# Nanobody mutations against a B12-binding domain-containing protein

Target, a B12-binding domain-containing protein from Alphaproteobacteria: MQQAKIIIGVMGVDQHENGAVAVMRFLREAQMEVSYAGLFNTSETLIEKALAADVDVIGISCHSWEYIHYLPDLMQRLAAGGREVPVVVGGSVLTARDRMELTELGVAGVFPAGSQPDEMIDAIRDLAAVRVQARSEAAQPA

Starting nanobody: DVQLVESGGGLVQPGGSLRLSCAASESIFRSWNMAWYRQGPGEQRELVAVIFGNGSTLYADSVKGRFTISRDNAKNMVYLLMSNLRPEDTAVYYCNRGKFGPWGQGTQVTVSS

The two are predicted to dock like this:
């Protein structure tokens, strides 16, 4: 059986790892394969790591306002490259207004502080499902 | 490649109502955030309403309390029920997942006395 493959990262100079660690734990407990891209990612470094790990979903942990500077560039680069990997964003600084702006950028899921882990897990599994199915079919023995 | 087709627009008097529809070509719809946008004459396209995968919703301040976004995942449909329409709601309305994706033709809503 093929697991959903998720990468979690923090962009820019944001140094708040605790949220990312908590999310990774929830996803691993839900039987997902989770890679950590670490701190200080640019759009390019995060995309490179995501492609190298062949992930199904990219998760951004946001605990400072720096995502405002980096996320539009990330989404534009993904769209320009024809990449259909969904991006989700979670974190303690997200507001209702931010959720609208993030959706406008094409972010597939927004999980502010207080989001239920089960809802996040279900959404991520569902977003990953097309790539998981394709990978599972390609891996079937002859 | 998701195709989105908007319909349901028309001419309506101030205070009137319309229901817009957005048909999606693929069943991946359930998990994705979907949104309605509008573009008035000479204006930039603006986000009007969002429905998230979990069914929760958000609205632009200009339409809050008058518009209701909803979805029917079994039919791959998103709706925008517009009530108490005003002349400033006149625009072409579009549905999409995000601004960098391809856009459909939209559906024209005209509110005039």
């Amino acid at each position: 059986m093929q697991q959903a493959k998720i990468i979690i990262g923090v962009m820019g100079v944001d140094q708040h790892e605790n949220g990312a660690v908590a999310v990774m734990r929830f996803l691993r407990e839900a039987q997902m394969e989770v890679s950590y891209a670490g701190l200080f990612n640019t759009s390019e470094t995060l995309i490179e790591k995501a492609l190298a790990a062949d992930v199904d979903v990219i998760g951004i942990s946001c605990h400072s306002w720096e995502y405002i500077h980096y996320l539009p560039d990330l989404m534009q680069r993904l769209a320009a490259g024809g990449r259909e990997v969904p991006v989700v964003v979670g974190g303690s600084v997200l507001t209702a207004r931010d959720r609208m702006e993030l959706t406008e950028l094409g972010v597939a899921g927004v999980f502010p502080a207080g989001s239920q882990p089960d809802e996040m897990i279900d959404a991520i599994r569902d977003l990953a499902a097309v790539r998981v199915q394709a990978r599972s079919e390609a891996a079937q023995p002859a | 490649d998701v195709q989105l087709v908007e319909s349901g627009g028309g001419l309506v008097q101030p205070g009137g109502s319309l229901r817009l529809s957005c048909a999606a070509s693929e069943s991946i719809f359930r998990s994705w955030n979907m949104a309605w946008y509008r573009q008035g004459p000479g204006e930039q396209r603006e986000l009007v309403a969002v429905i998230f995968g979990n069914g929760s919703t958000l609205y632009a301040d200009s339409v809050k309390g008058r518009f209701t976004i909803s979805r029917d995942n079994a039919k791959n449909m998103v709706y925008l029920l517009m009530s108490n329409l005003r002349p400033e709601d006149t625009a072409v309305y579009y549905c999409n997942r995000g601004k960098f994706g391809p856009w459909g033709q939209g559906t024209q809503v005209t509110v005039s006395s």

However plausible, the structures and binding effects described here are computed predictions, not measurements.

1. Val50Tyr+Asn54Lys, applied to the starting binder, yields a far looser predicted binder. In CDR2, Val50 rests against target Thr103, while Asn54 only grazes target Glu119. The mutant has no reliable pose, so its contacts are unknown. Tyrosine may be too large for the space beside Thr103, but the two mutations cannot be judged separately.

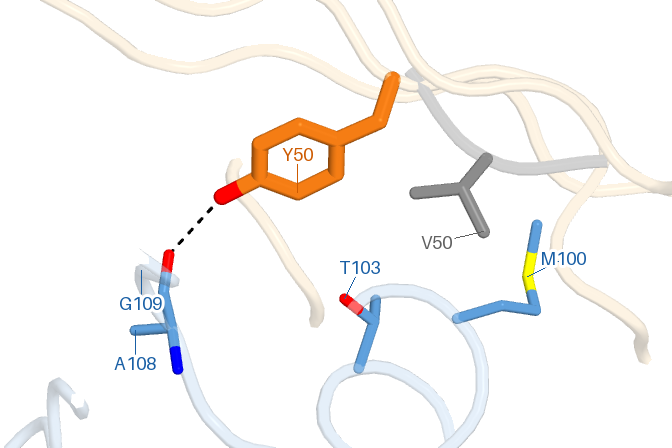
Val50Tyr near target Met100, Thr103 and Ala108, with the old side chain gray, the new one orange and target residues blue. In every panel, a dashed line is a polar contact in that particular model; the discussion ignores those that don't recur across predictions.

2. Tyr59Trp+Phe100Leu strongly disfavors binding in the prediction. Binder Tyr59 in CDR2 hardly reaches target Met100, whereas binder Phe100 in CDR3 nestles against target Met75, Gln76 and Leu105. The mutant cannot be placed with confidence. Loss of the well-packed ring seems the likelier cause, though this pair does not isolate it.

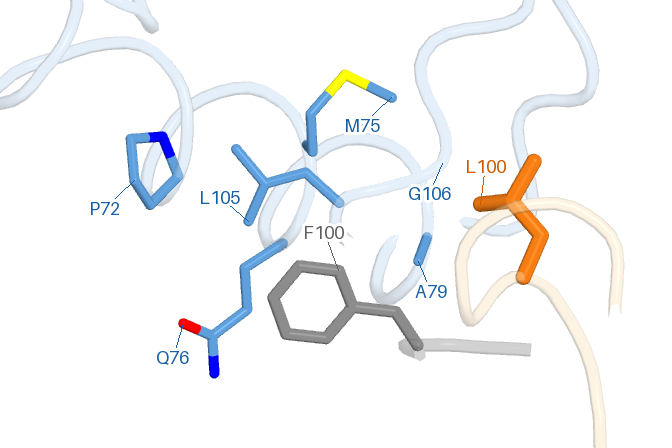
Phe100Leu laid onto the earlier pose, near target Met75, Gln76 and Leu105.

3. The Phe100Ser mutation severely compromises predicted affinity. A small hydroxyl side chain replaces the ring lying against target Met75, Gln76 and Leu105, and no dependable pose remains. This mutation stands alone, so it suggests that the largely hydrophobic patch needs a substantial nonpolar partner.

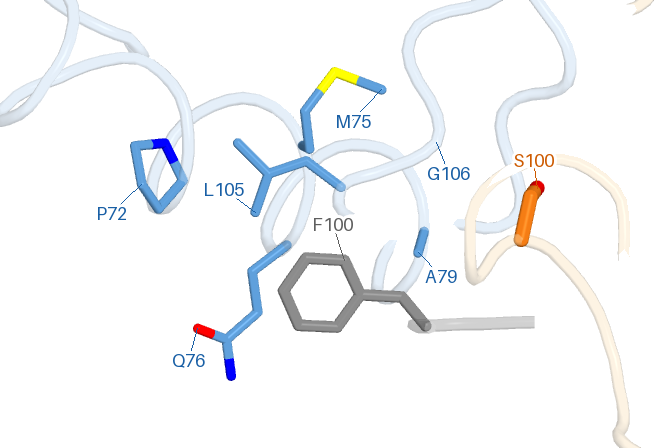
Phe100Ser laid onto the earlier pose, near target Met75, Gln76 and Leu105.

4. In this design, Gly98Asp is predicted to render the binder far less sticky. Gly98 in CDR3 skims the target from Thr103 to Gly106; with aspartate, the binding mode is uncertain. There is probably little room for a side chain, and a carboxylate could also repel target Glu104.

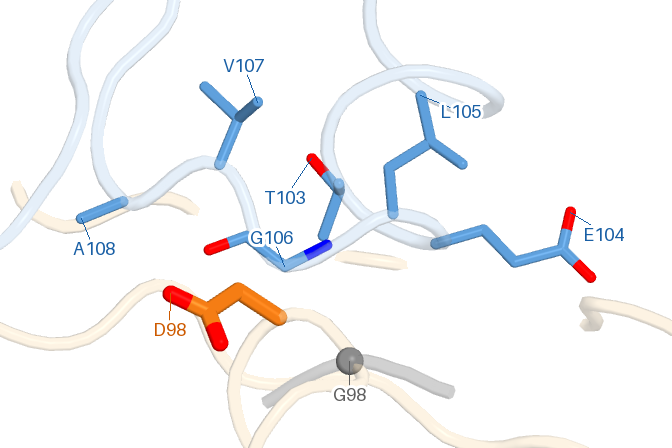
Gly98Asp laid onto the earlier pose, beside target Thr103 through Ala108.

5. Ser31Leu yields a binder predicted to be about equivalent to the best design so far, still the starting sequence. Ser31 in CDR1 touches target Leu127, but leucine finds no lasting contact. The added hydrophobic surface apparently goes unused, and serine's contact seems dispensable.

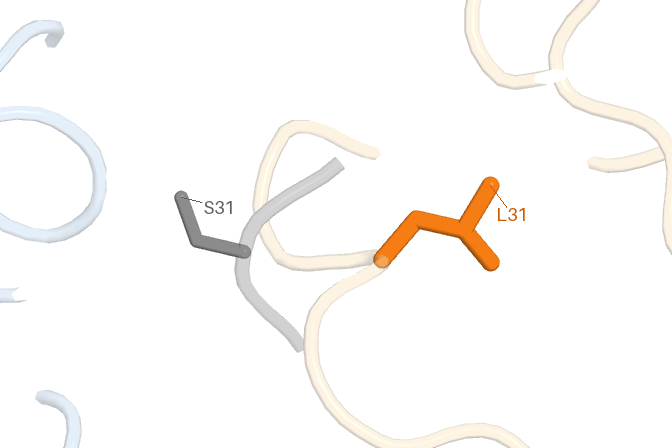
Ser31Leu with the old binder laid onto the new pose and no target residue close enough to draw.

6. Ser31Phe within CDR1 has a roughly neutral influence on modelled binding. The ring leans on target Asp126, whereas serine meets Leu127. Trading one contact for the other brings no evident benefit, and the starting sequence stays.

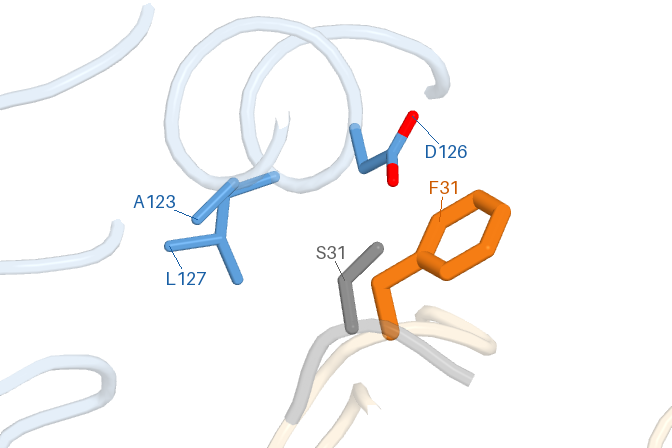
Ser31Phe near target Ala123, Asp126 and Leu127.

7. The Ile28Arg mutation boosts predicted affinity. Ile28 in CDR1 only brushes target Val130, while arginine packs against it, plausibly thanks to its longer reach. Elsewhere, binder Asn33 gains packing and a hydrogen bond with target Thr103, and its bond to the target Ala108 backbone now comes from its own backbone. This becomes the best design so far.

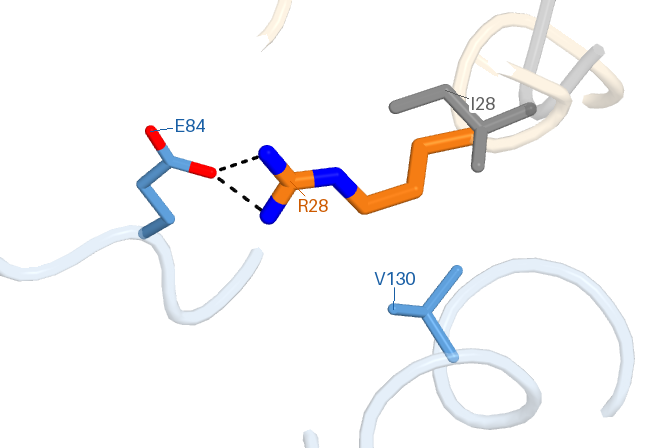
Ile28Arg near target Glu84 and Val130.

8. In this design, Ser31Gly makes the modelled binder stickier. Ser31, which now hydrogen-bonds to target Asp126 and touches Leu127, gives way to a glycine that scarcely meets either. Binder Glu26 and Arg30 gain contacts with target Val130 and Ala129, respectively, although binder Asn33 and Leu58 lose some packing. Glycine's small size or backbone freedom may let CDR1 settle better against the target helix. Gly31 is carried forward with Arg28.

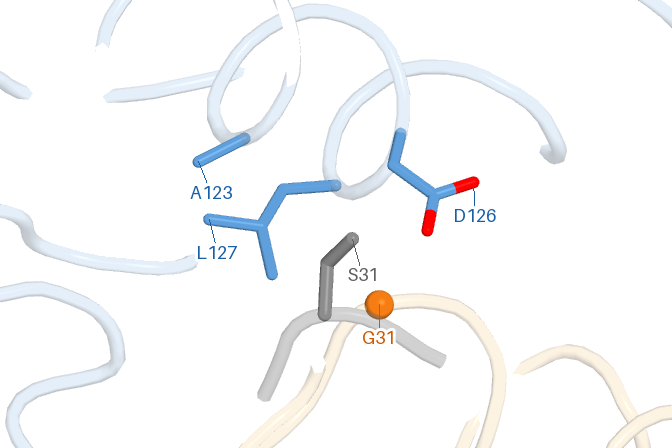
Ser31Gly near target Ala123, Asp126 and Leu127.

9. Phe52Tyr+Leu58Asp, applied to CDR2, yields a tighter predicted binder. Tyr52 lies against target Arg99, as phenylalanine does. Asp58 keeps leucine's contact with target Met100, adds Ala96 and forms a salt bridge with Arg99. Charge pairing is an attractive explanation, but neither mutation is tested alone. Both are kept.

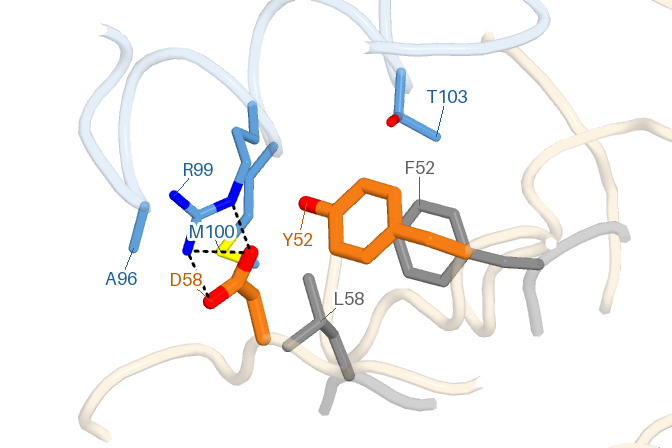
Phe52Tyr+Leu58Asp near target Ala96, Arg99, Met100 and Thr103.

10. Trp32Leu within CDR1 strongly disfavors computed binding. Tryptophan spans target Pro86, Ala108 and Leu127; leucine meets Ala123 and Leu127 in a shifted pose. Binder Arg30 switches its salt bridge from target Asp126 to Asp122, and binder Asn33 loses its hydrogen bond to target Thr103. Leucine may be too short to reach Pro86 and hold the loop in place. It is dropped.

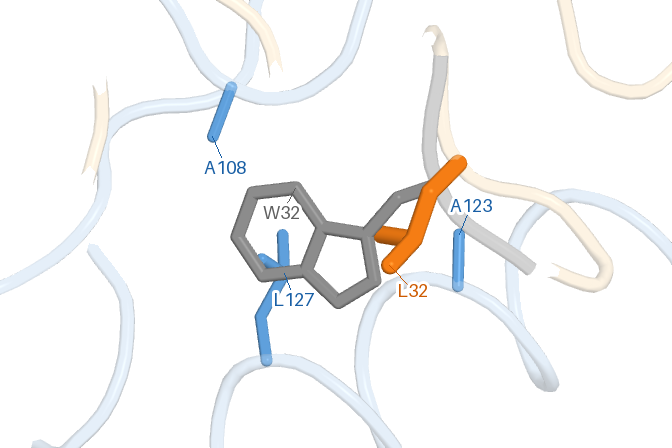
Trp32Leu with the old binder laid onto the new pose, near target Ala108, Ala123 and Leu127.

11. The Asn33Gln+Phe100Val mutations compromise expected affinity. In CDR1, Gln33 retains the hydrogen bond to target Thr103 but trades Ala108 for Gly109 and Val110. Binder Val100 touches target Ala108 instead of the Met75, Gln76 and Leu105 patch. The pose shifts, and binder Trp32 leaves target Pro86 and Ala108. The longer amide, the missing ring or both could be responsible, and neither mutation is kept.

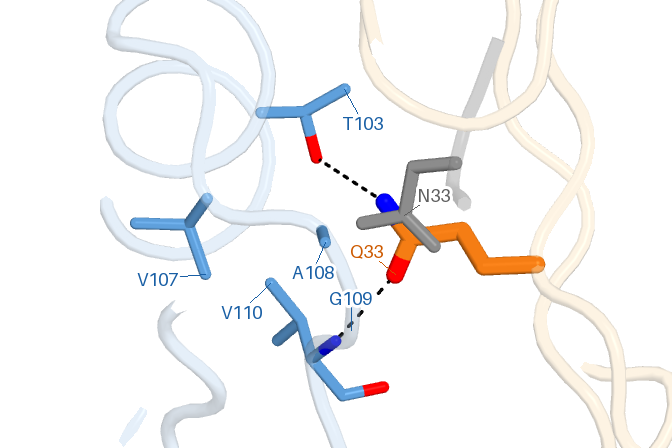
Asn33Gln near target Thr103, Ala108, Gly109 and Val110.

12. In this design, Trp32Arg is predicted to render the binder stickier. Arginine gives up target Ala108 but preserves packing with Pro86 and Leu127 and adds a hydrogen bond to the Glu84 backbone. Set beside the leucine result, this suggests that reach matters more than aromaticity, with a polar tip offering something extra. Arg32 joins the best design so far.

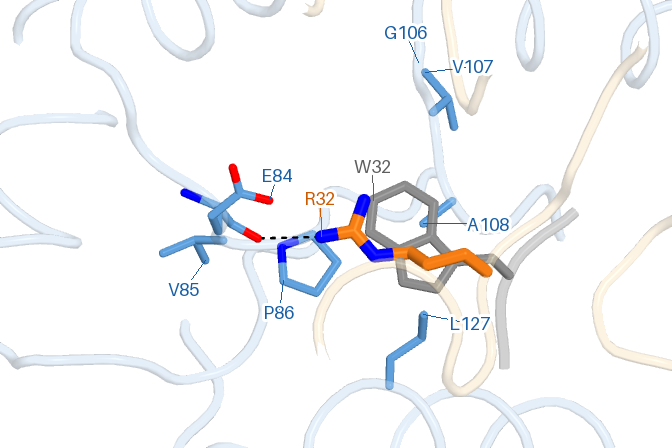
Trp32Arg near target Glu84, Pro86, Ala108 and Leu127.

13. Gly31His yields a looser predicted binder. Glycine lightly touches target Ala108, Asp126 and Leu127. Histidine packs against Asp126, but binder Arg30 loses its packing and salt bridge there, and binder Arg32 loses target Leu127. The new contact appears to displace more useful ones, so Gly31 stays.

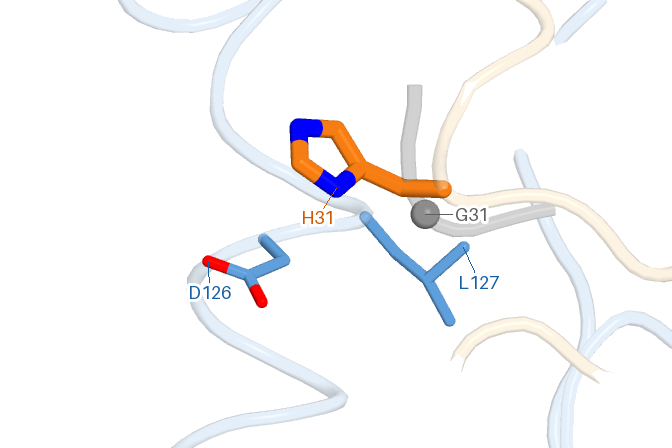
Gly31His near target Asp126 and Leu127.

14. Gly31Ile within CDR1 disfavors modelled binding. Isoleucine makes no stable contact in place of glycine's glancing ones. Target Glu84 gains other contacts with binder Arg28, but loses its salt bridge to that residue and its hydrogen bond from binder Arg32, and sits near the like-charged binder Asp1. A branched side chain may distort the loop, and glycine is retained.

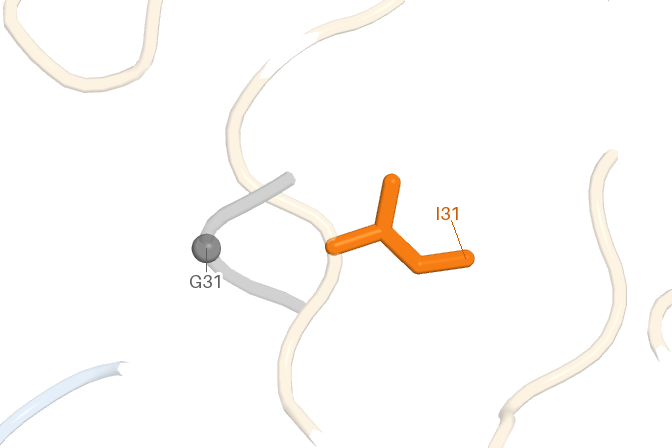
Gly31Ile with the old binder laid onto the new pose and no target residue close enough to draw.

15. The Gly98Tyr mutation severely compromises predicted affinity. Tyrosine presses against target Glu104, Leu105 and Gly106, which glycine only skims, but binder Val50 loses target Thr103 and binder Phe100 loses target Pro72. As with aspartate, the likely trouble is lack of room, with the side chain wedging other contacts apart. The mutation is dropped.

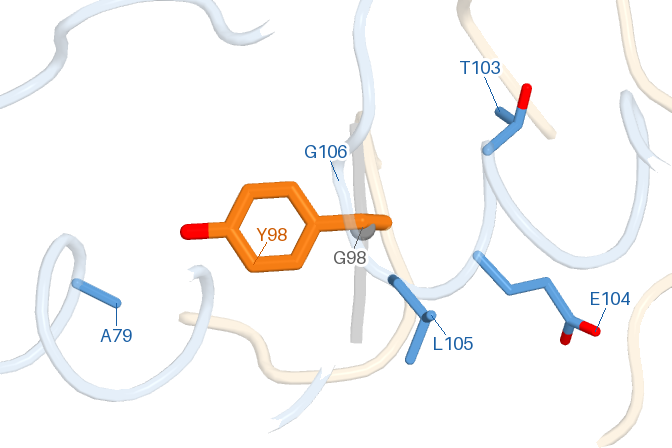
Gly98Tyr near target Ala79 and Thr103 through Gly106.

The best design overall is design 12, carrying Ile28Arg+Ser31Gly+Trp32Arg+Phe52Tyr+Leu58Asp. It is predicted to bind far better than the start, with a confidently modelled interface.

Final sequence: DVQLVESGGGLVQPGGSLRLSCAASESRFRGRNMAWYRQGPGEQRELVAVIYGNGSTDYADSVKGRFTISRDNAKNMVYLLMSNLRPEDTAVYYCNRGKFGPWGQGTQVTVSS

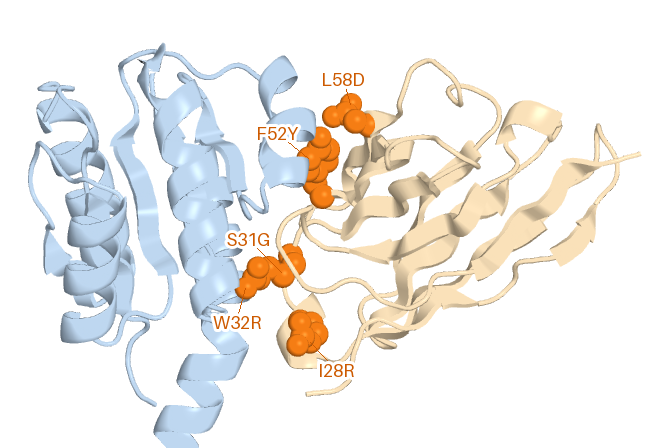
The whole final complex, with the target pale blue, the binder pale orange and side chains that differ from the start as orange spheres.

Against this target, the predictions favor a packed center flanked by complementary charges. In CDR3, that means an aromatic Phe100 against target Pro72, Met75, Gln76 and Leu105, a backbone hydrogen bond from Lys99 to target Glu104, and glycine at position 98. Binder Tyr37, Leu47 and Val50 supply aromatic and aliphatic packing along target Met100, Thr103 and Glu104, while the short amide of binder Asn33 suits hydrogen bonding to target Thr103 and the Val107 backbone.

In CDR1, the predictions favor long, positive side chains around a flexible Gly31. Arg28 pairs with target Glu84, as does Arg97 from CDR3; Arg30 pairs with target Asp126; and Arg32 spans target Pro86 and Leu127 to reach the Glu84 backbone. In CDR2, they favor the combination of aromatic Tyr52 and acidic Asp58 at target Arg99.

The changes predicted to be worth avoiding in the binder are adding a side chain at position 31 or 98, shortening residue 32 to leucine, and removing the ring at position 100. Extra bulk at position 50 and extra length at position 33 are also suspect, though each is tested only alongside another mutation.